Engineer: The target is the heme-degrading monooxygenase HmoA from Actinomycetes.

Target sequence: MSRVRVLLYLRGADTAQVERAYHRISTSLAGTPGLLGNELLRSPHDPAEMAVLSEWSSLEEFDVWERGPGHRASTAPLRDHQDGSRARPFAIYQVVSEYRADALS

Starting minibinder: MSIEEELELLRRMRRDQKREVRRLLRRNRRRHGPNPRAQRMLNVADELLDEVEEYEESGGDKSSVAGFAWMVNFMVSMLLATAARNL

Modelled complex:
Amino acid sequence: MSRVRVLLYLRGADTAQVERAYHRISTSLAGTPGLLGNELLRSPHDPAEMAVLSEWSSLEEFDVWERGPGHRASTAPLRDHQDGSRARPFAIYQVVSEYRADALS
Amino acid sequence: MSIEEELELLRRMRRDQKREVRRLLRRNRRRHGPNPRAQRMLNVADELLDEVEEYEESGGDKSSVAGFAWMVNFMVSMLLATAARNL
Repeated sequence: MSRVRVLLYLRGADTAQVERAYHRISTSLAGTPGLLGNELLRSPHDPAEMAVLSEWSSLEEFDVWERGPGHRASTAPLRDHQDGSRARPFAIYQVVSEYRADALS
Repeated sequence: MSIEEELELLRRMRRDQKREVRRLLRRNRRRHGPNPRAQRMLNVADELLDEVEEYEESGGDKSSVAGFAWMVNFMVSMLLATAARNL
């Protein structure tokens, strides 16, 4: 099964607040089955725009989390088409193709 | 969805997650040998849910509050699912 990448888009929060919360959560998530890792990102073009990128070993492993406790209609707005061409807070992609520099060298 | 409706949805989800944290904490306490990793995960979840509430109550910008609340909701869901698997 293809790996899954999940992007959660963030707007304009206090950068230090977001980073502290991100680190506390991420250190607690070590060893989660199916979660390969995550990253906190910031746009170089708009420093107020940040994102969390998580990677899952498969869609099945992501679905186990998605159907787990504390997760419910929270993803419904992300599945609907939203007007206004605004970034959704949450986007899910399967990896179709990937090139890495270390694999090419 | 208006920003006000989005914030209300996020509050509802946060209340549900707080209930789940309490439920899982009770389940961990009933074990013969409570799981310390699950305990730490649940404590972090509880603290972050409180931080979102405090941020909103302090009058933070509504878009910023919503973004932070979505991040906490998303990542706390992972913490709760992971903790539950160990209980």

Analyst: All structures and outcomes here are computational predictions, assessed at the binding interface rather than measured.

Engineer: Is binding preserved, improved or reduced with alanine in place of Leu48, in the binder's second helix?

Analyst: Improved, in the prediction. Leucine lies against target Ala21, Arg24 and Ile25. Alanine keeps only Ile25, while binder Val44 gains target Ile25 and Ser28. A smaller side chain may let the helices settle closer. This variant becomes the parent sequence, on which further mutations are made.

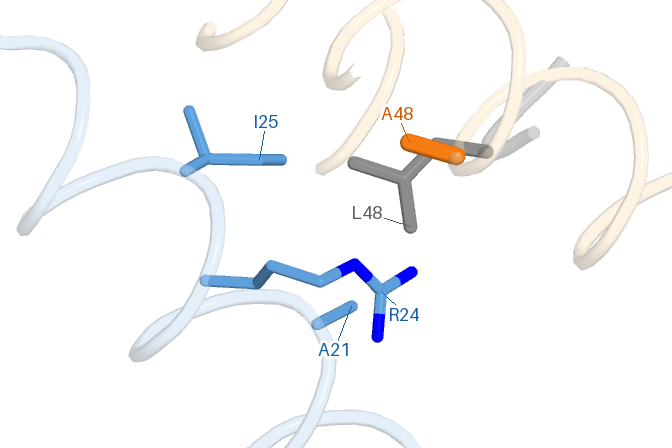
Alanine (orange) in place of binder Leu48 (gray), with target Ala21, Arg24 and Ile25 (blue). Throughout, dashed lines are the polar contacts of just the one model drawn; the text goes by what most predictions agree on, which may be fewer bonds.

Engineer: Is binding better with glutamate in place of Asp16, in the first helix, and leucine in place of Phe68, in the third?

Analyst: Better, yes, as modelled. The longer glutamate rests on target Ser74, which aspartate only grazes. Leucine keeps the ring's contacts with target Gln17 and Val18 but gives up Ala21. Either mutation could be responsible, and both carry forward.

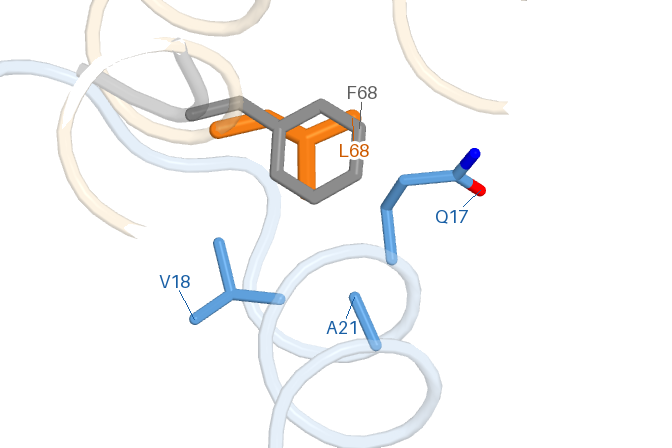
Leucine in place of binder Phe68, with target Gln17, Val18 and Ala21.

Engineer: Are methionine in place of Arg12, in the first helix, and leucine in place of Met78, in the third, harmful or helpful?

Analyst: Neither, the prediction suggests. Methionine meets target Pro77 as arginine does. Leucine loses target Leu35 but retains Leu29, Trp56 and Trp65, so this hydrophobic patch seems to accept either side chain. The parent sequence stays.

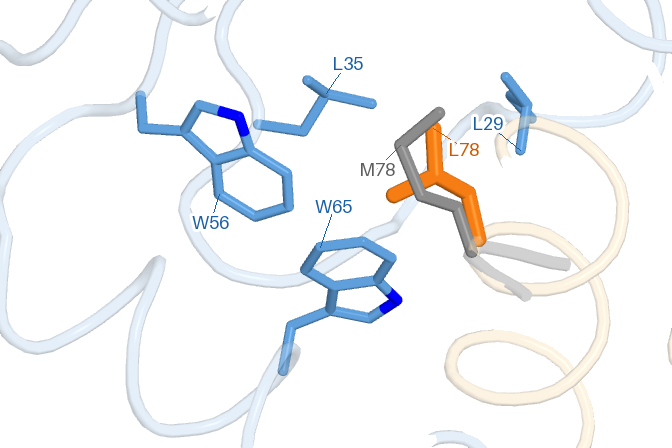
Leucine in place of binder Met78, with target Leu29, Leu35, Trp56 and Trp65.

Engineer: Describe how a variant with arginine in place of Val72 and lysine in place of Val76 compares with the parent sequence.

Analyst: It is predicted to bind far more weakly, and is dropped. Both third-helix valines lightly touch target Ile25, and Val72 also brushes target Ala21. Long, charged side chains may fit poorly beside that nonpolar surface, but the variant cannot be placed reliably, so its contacts are unknown.

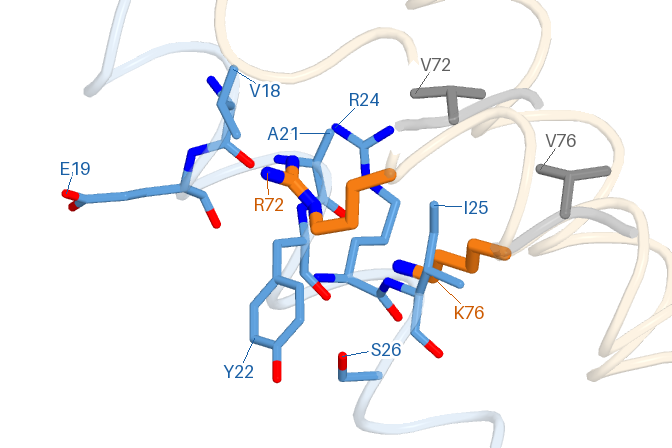
Arginine and lysine in place of binder Val72 and Val76, overlaid on the earlier pose, with target residues including Ala21 and Ile25.

Engineer: With tryptophan in place of Ser63 and proline in place of Phe74, both in the third helix, does the binder hold on any differently?

Analyst: Yes, its predicted hold weakens. Phenylalanine reaches target Val6, Leu8, Val52, Trp65 and Phe90, whereas proline reaches only Leu8 and may distort the helix. Tryptophan merely skims target Arg11 and Gly12, where serine sits against Gly12. Proline is the likelier cause, though this step doesn't isolate it. Neither is kept.

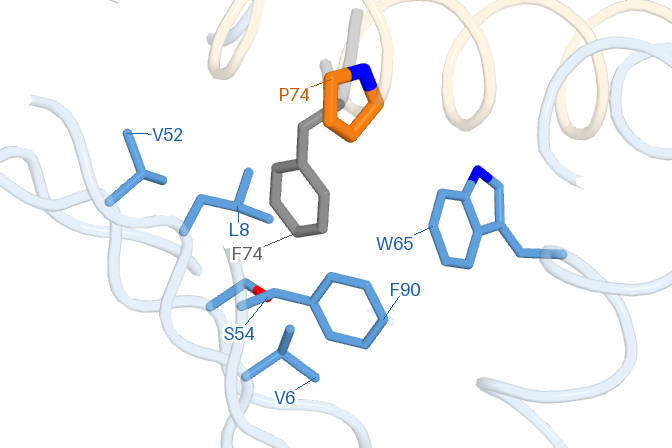
Proline in place of binder Phe74, with target residues including Leu8, Trp65 and Phe90.

Engineer: Should we expect worse binding with tryptophan in place of Met75 and alanine in place of Ser77, along the same helix?

Analyst: Yes, far worse is predicted. Methionine fits against target Tyr22, Ile25 and Ser26, while tryptophan meets Ser26, Leu29 and Asn38. Alanine loses serine's hydrogen bond to target His71. The binder also shifts, and its first helix loses target Thr75 and Pro77. Added bulk, the missing hydroxyl or both may be responsible. We keep the parent sequence.

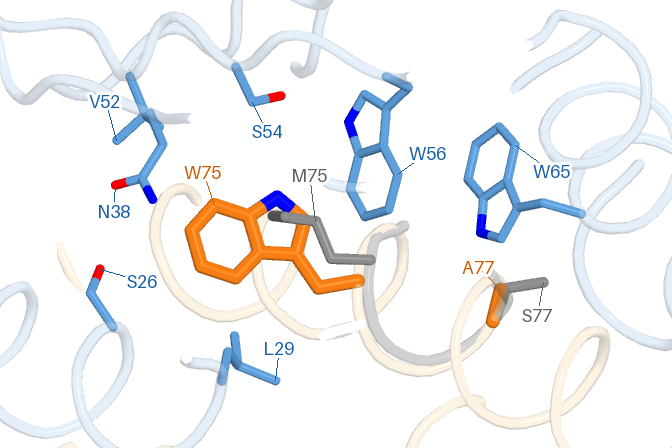
Tryptophan and alanine in place of binder Met75 and Ser77, with the old binder overlaid on the new pose, near target Ser26, Leu29, Asn38 and Trp65.

Engineer: Is binding preserved, improved or reduced with arginine in place of Glu6, in the first helix?

Analyst: Preserved, as computed. Glutamate has no consistent partner, and arginine only brushes target Leu78 and Gln82. The position seems too peripheral for its charge to matter much. The mutation is left behind.

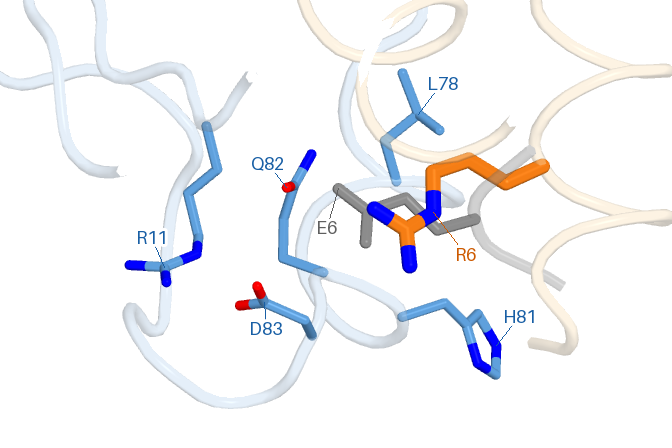
Arginine in place of binder Glu6, with target residues including Leu78 and Gln82.

Engineer: Is binding better with isoleucine in place of Arg12, or not?

Analyst: Not better; the prediction is unchanged. Arginine leans on target Pro77, which isoleucine scarcely reaches. As with methionine earlier, this first-helix position appears not to need a positive charge. The parent sequence stands.

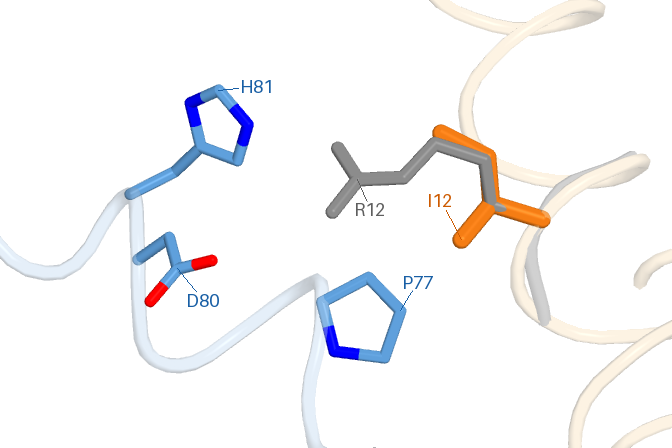
Isoleucine in place of binder Arg12, with target Pro77, Asp80 and His81.

Engineer: Are aspartate in place of Glu16 and glycine in place of Glu51 harmful or helpful?

Analyst: Neither, according to the model. Restoring aspartate gives up target Ser74, and glycine removes the second helix's salt bridge to target Arg24. Neither contact looks essential, which hints that Leu68 mattered more than Glu16 in their shared step. Both glutamates stay.

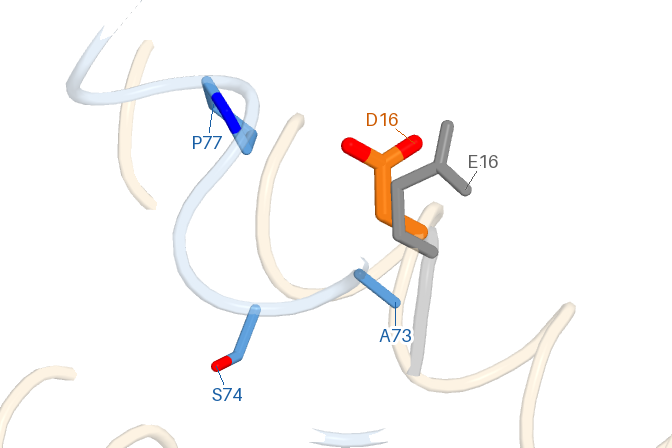
Aspartate in place of binder Glu16, with target Ala73, Ser74 and Pro77.

Engineer: How does binding compare with glutamate in place of Ser63 and alanine in place of Gly67, early in the third helix?

Analyst: It is predicted to be tighter than the parent sequence's. Glutamate has only glancing contact with target Arg11 and Gly12. Alanine, like glycine, grazes target Leu10 and Arg11, and adds Gly12 and Val18. Such light contacts explain little, though alanine may fill a small gap, and both new residues generally favor helices. Both carry forward.

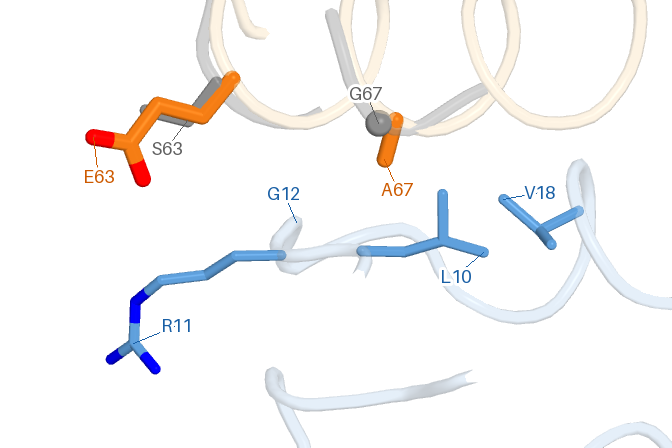
Glutamate and alanine in place of binder Ser63 and Gly67, with target Leu10, Arg11, Gly12 and Val18.

Engineer: If we put valine in place of Met75, does the binder hold on any differently?

Analyst: Not really; the modelled hold is about the same. Valine keeps target Tyr22 and Ile25 and trades Ser26 for Leu29, so a compact hydrophobic residue seems sufficient here. The parent sequence retains methionine.

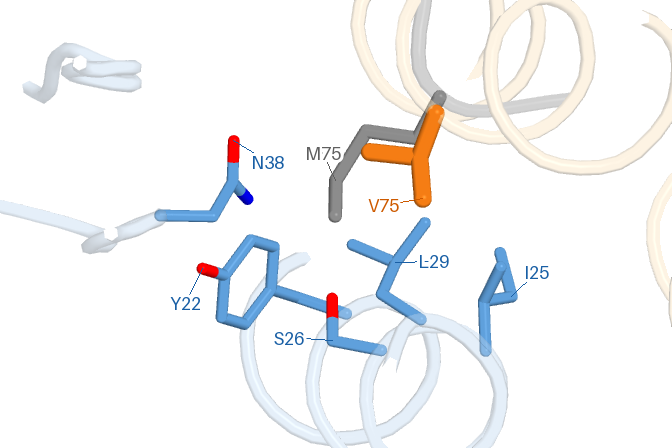
Valine in place of binder Met75, with target residues including Tyr22, Ile25 and Leu29.

Engineer: Should a variant with tryptophan in place of Met71 and tyrosine in place of Met75 bind worse than the parent sequence?

Analyst: Yes, far worse by prediction, so it is discarded. Binder Met71, midway along the third helix, nestles against target Leu10, Val18, Ala21 and Tyr22. Tryptophan loses Val18 and adds Leu8, Ile25 and Val52. Tyrosine exchanges target Tyr22 and Ser26 for Leu29 and Val52. Despite the new contacts, the rigid rings may crowd a space that suits flexible methionines, although neither can be blamed alone.

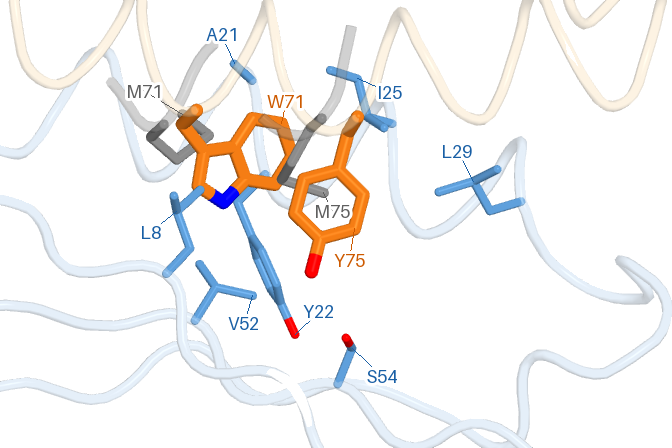
Tryptophan and tyrosine in place of binder Met71 and Met75, with target residues including Tyr22, Ile25 and Val52.

Engineer: Is binding preserved, improved or reduced with arginine in place of Glu6 and aspartate in place of Gln17, both in the binder's first helix?

Analyst: Preserved, in the model. Arginine now sits near the like-charged target Arg11, and aspartate loses glutamine's contact with target Ser74. A salt bridge gained between binder Glu47 and target Arg24 may compensate, or these positions may matter little. Neither mutation is adopted.

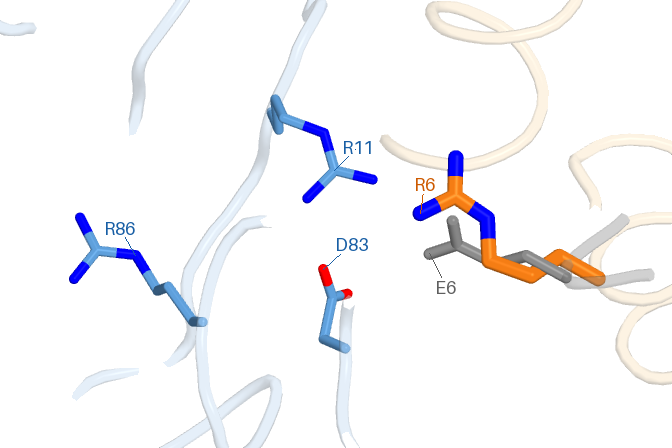
Arginine in place of binder Glu6, with target Arg11, Asp83 and Arg86.

Engineer: Is binding better with glutamine in place of Glu51 and valine in place of Ser77?

Analyst: No, it is computed to be about equal. Glutamine replaces the salt bridge to target Arg24 with a hydrogen bond. Valine loses serine's side-chain hydrogen bond to target Trp65 but lies against Trp65 and His71. The hydroxyl seems dispensable, pointing toward tryptophan as the problem in the earlier Trp75 and Ala77 pair. The parent sequence is unchanged.

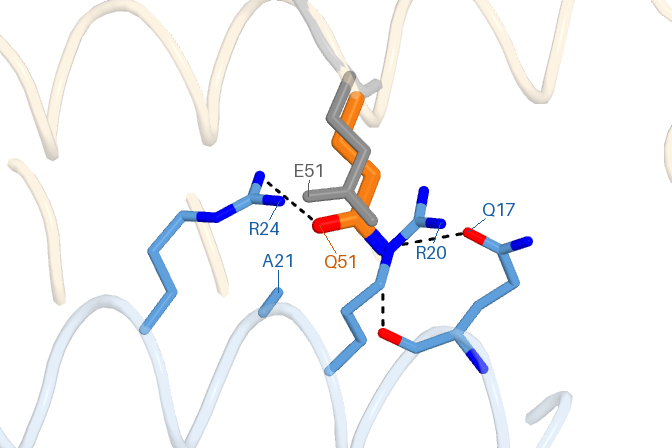
Glutamine in place of binder Glu51, with target Gln17, Arg20, Ala21 and Arg24.

Engineer: Are glutamate in place of Arg37, in the second helix, and glutamate in place of Ala67 harmful or helpful?

Analyst: Very harmful, the prediction suggests. Position 37 loses its hydrogen bond to the backbone of target Ala30. Binder Glu67 presses against target Leu10 and Arg11, bonds to the Arg11 backbone and forms a salt bridge with Arg88. Confining a charge there may cost more than those bonds repay, but losing Arg37 could also matter. Both mutations are rejected.

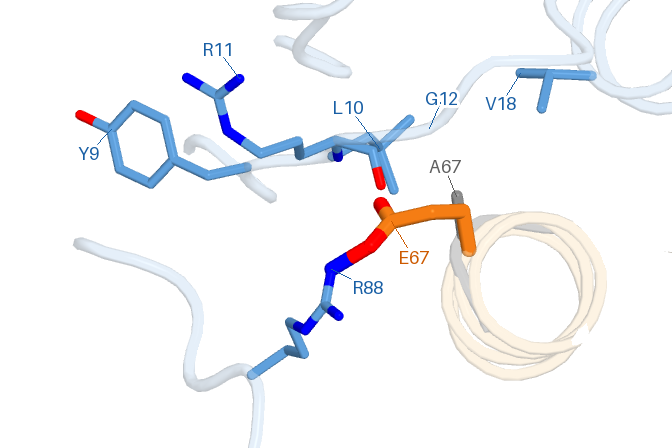
Glutamate in place of binder Ala67, with target residues including Leu10, Arg11 and Arg88.

Engineer: Describe binding with serine in place of both Met41 and Tyr55, in the second helix.

Analyst: It is expected to be tighter than the parent sequence's, and both mutations are kept. Position 41 hardly reaches target Ser28 either way. Tyrosine bonds to target Asp14 and lies against Asp14 and Gln17, whereas Ser55 hydrogen-bonds to Gln17. Binder Ser64 gains a backbone hydrogen bond with target Gly12, and binder Ala67 meets target Ala13. Less bulk may ease the fit against that loop, though the credit cannot be divided.

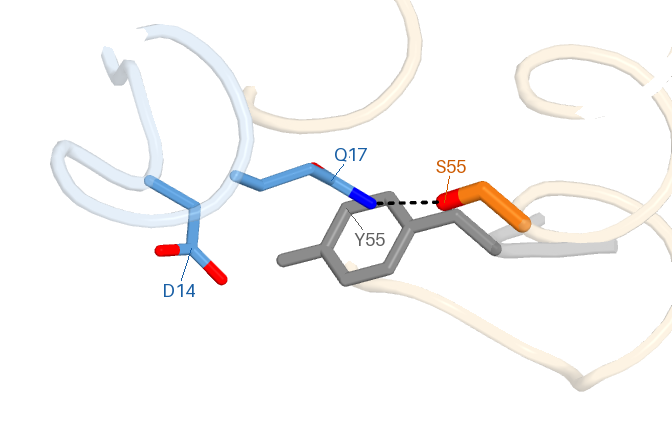
Serine in place of binder Tyr55, with target Asp14 and Gln17.

Engineer: Which design is best overall?

Analyst: That one, with a confidently modelled interface and far better predicted binding than the start. It carries Glu16, Ser41, Ala48, Ser55, Glu63, Ala67 and Leu68.

Final sequence: MSIEEELELLRRMRREQKREVRRLLRRNRRRHGPNPRAQRSLNVADEALDEVEESEESGGDKESVAALAWMVNFMVSMLLATAARNL

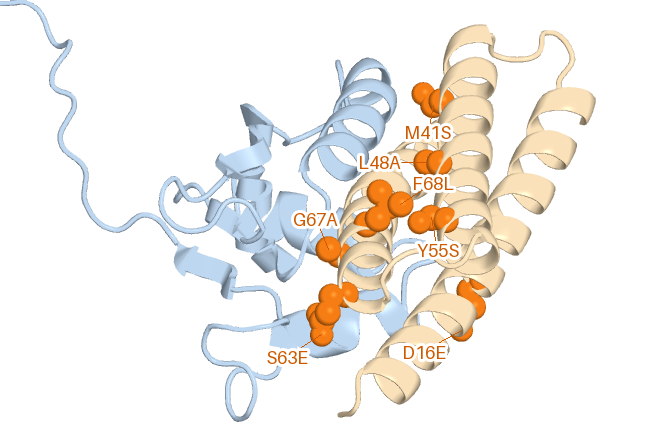
The final complex, with the target pale blue, the binder pale orange and side chains that differ from the start as orange spheres.

Engineer: What does this target want from a binder?

Analyst: The predictions favor a hydrophobic face on the third helix. Binder Leu68 and Met71 cover the area around target Val18. The ring of binder Phe74 reaches target Val6, Leu8, Val52 and Trp65, and aliphatic residues at 75, 78 and 79 cover target Ile25, Leu29 and Trp56.

Beside that face, they favor small residues: alanine at 48, the only gain isolated by a single mutation, and probably serine at 55 and alanine at 67. Binder Arg37 is worth retaining, while 51, 77 and the first-helix positions tried appear tolerant.

The warnings all come from paired mutations, but the predictions argue against large aromatics at 71 and 75, proline at 74, positive charges at 72 and 76, and glutamates at 37 and 67.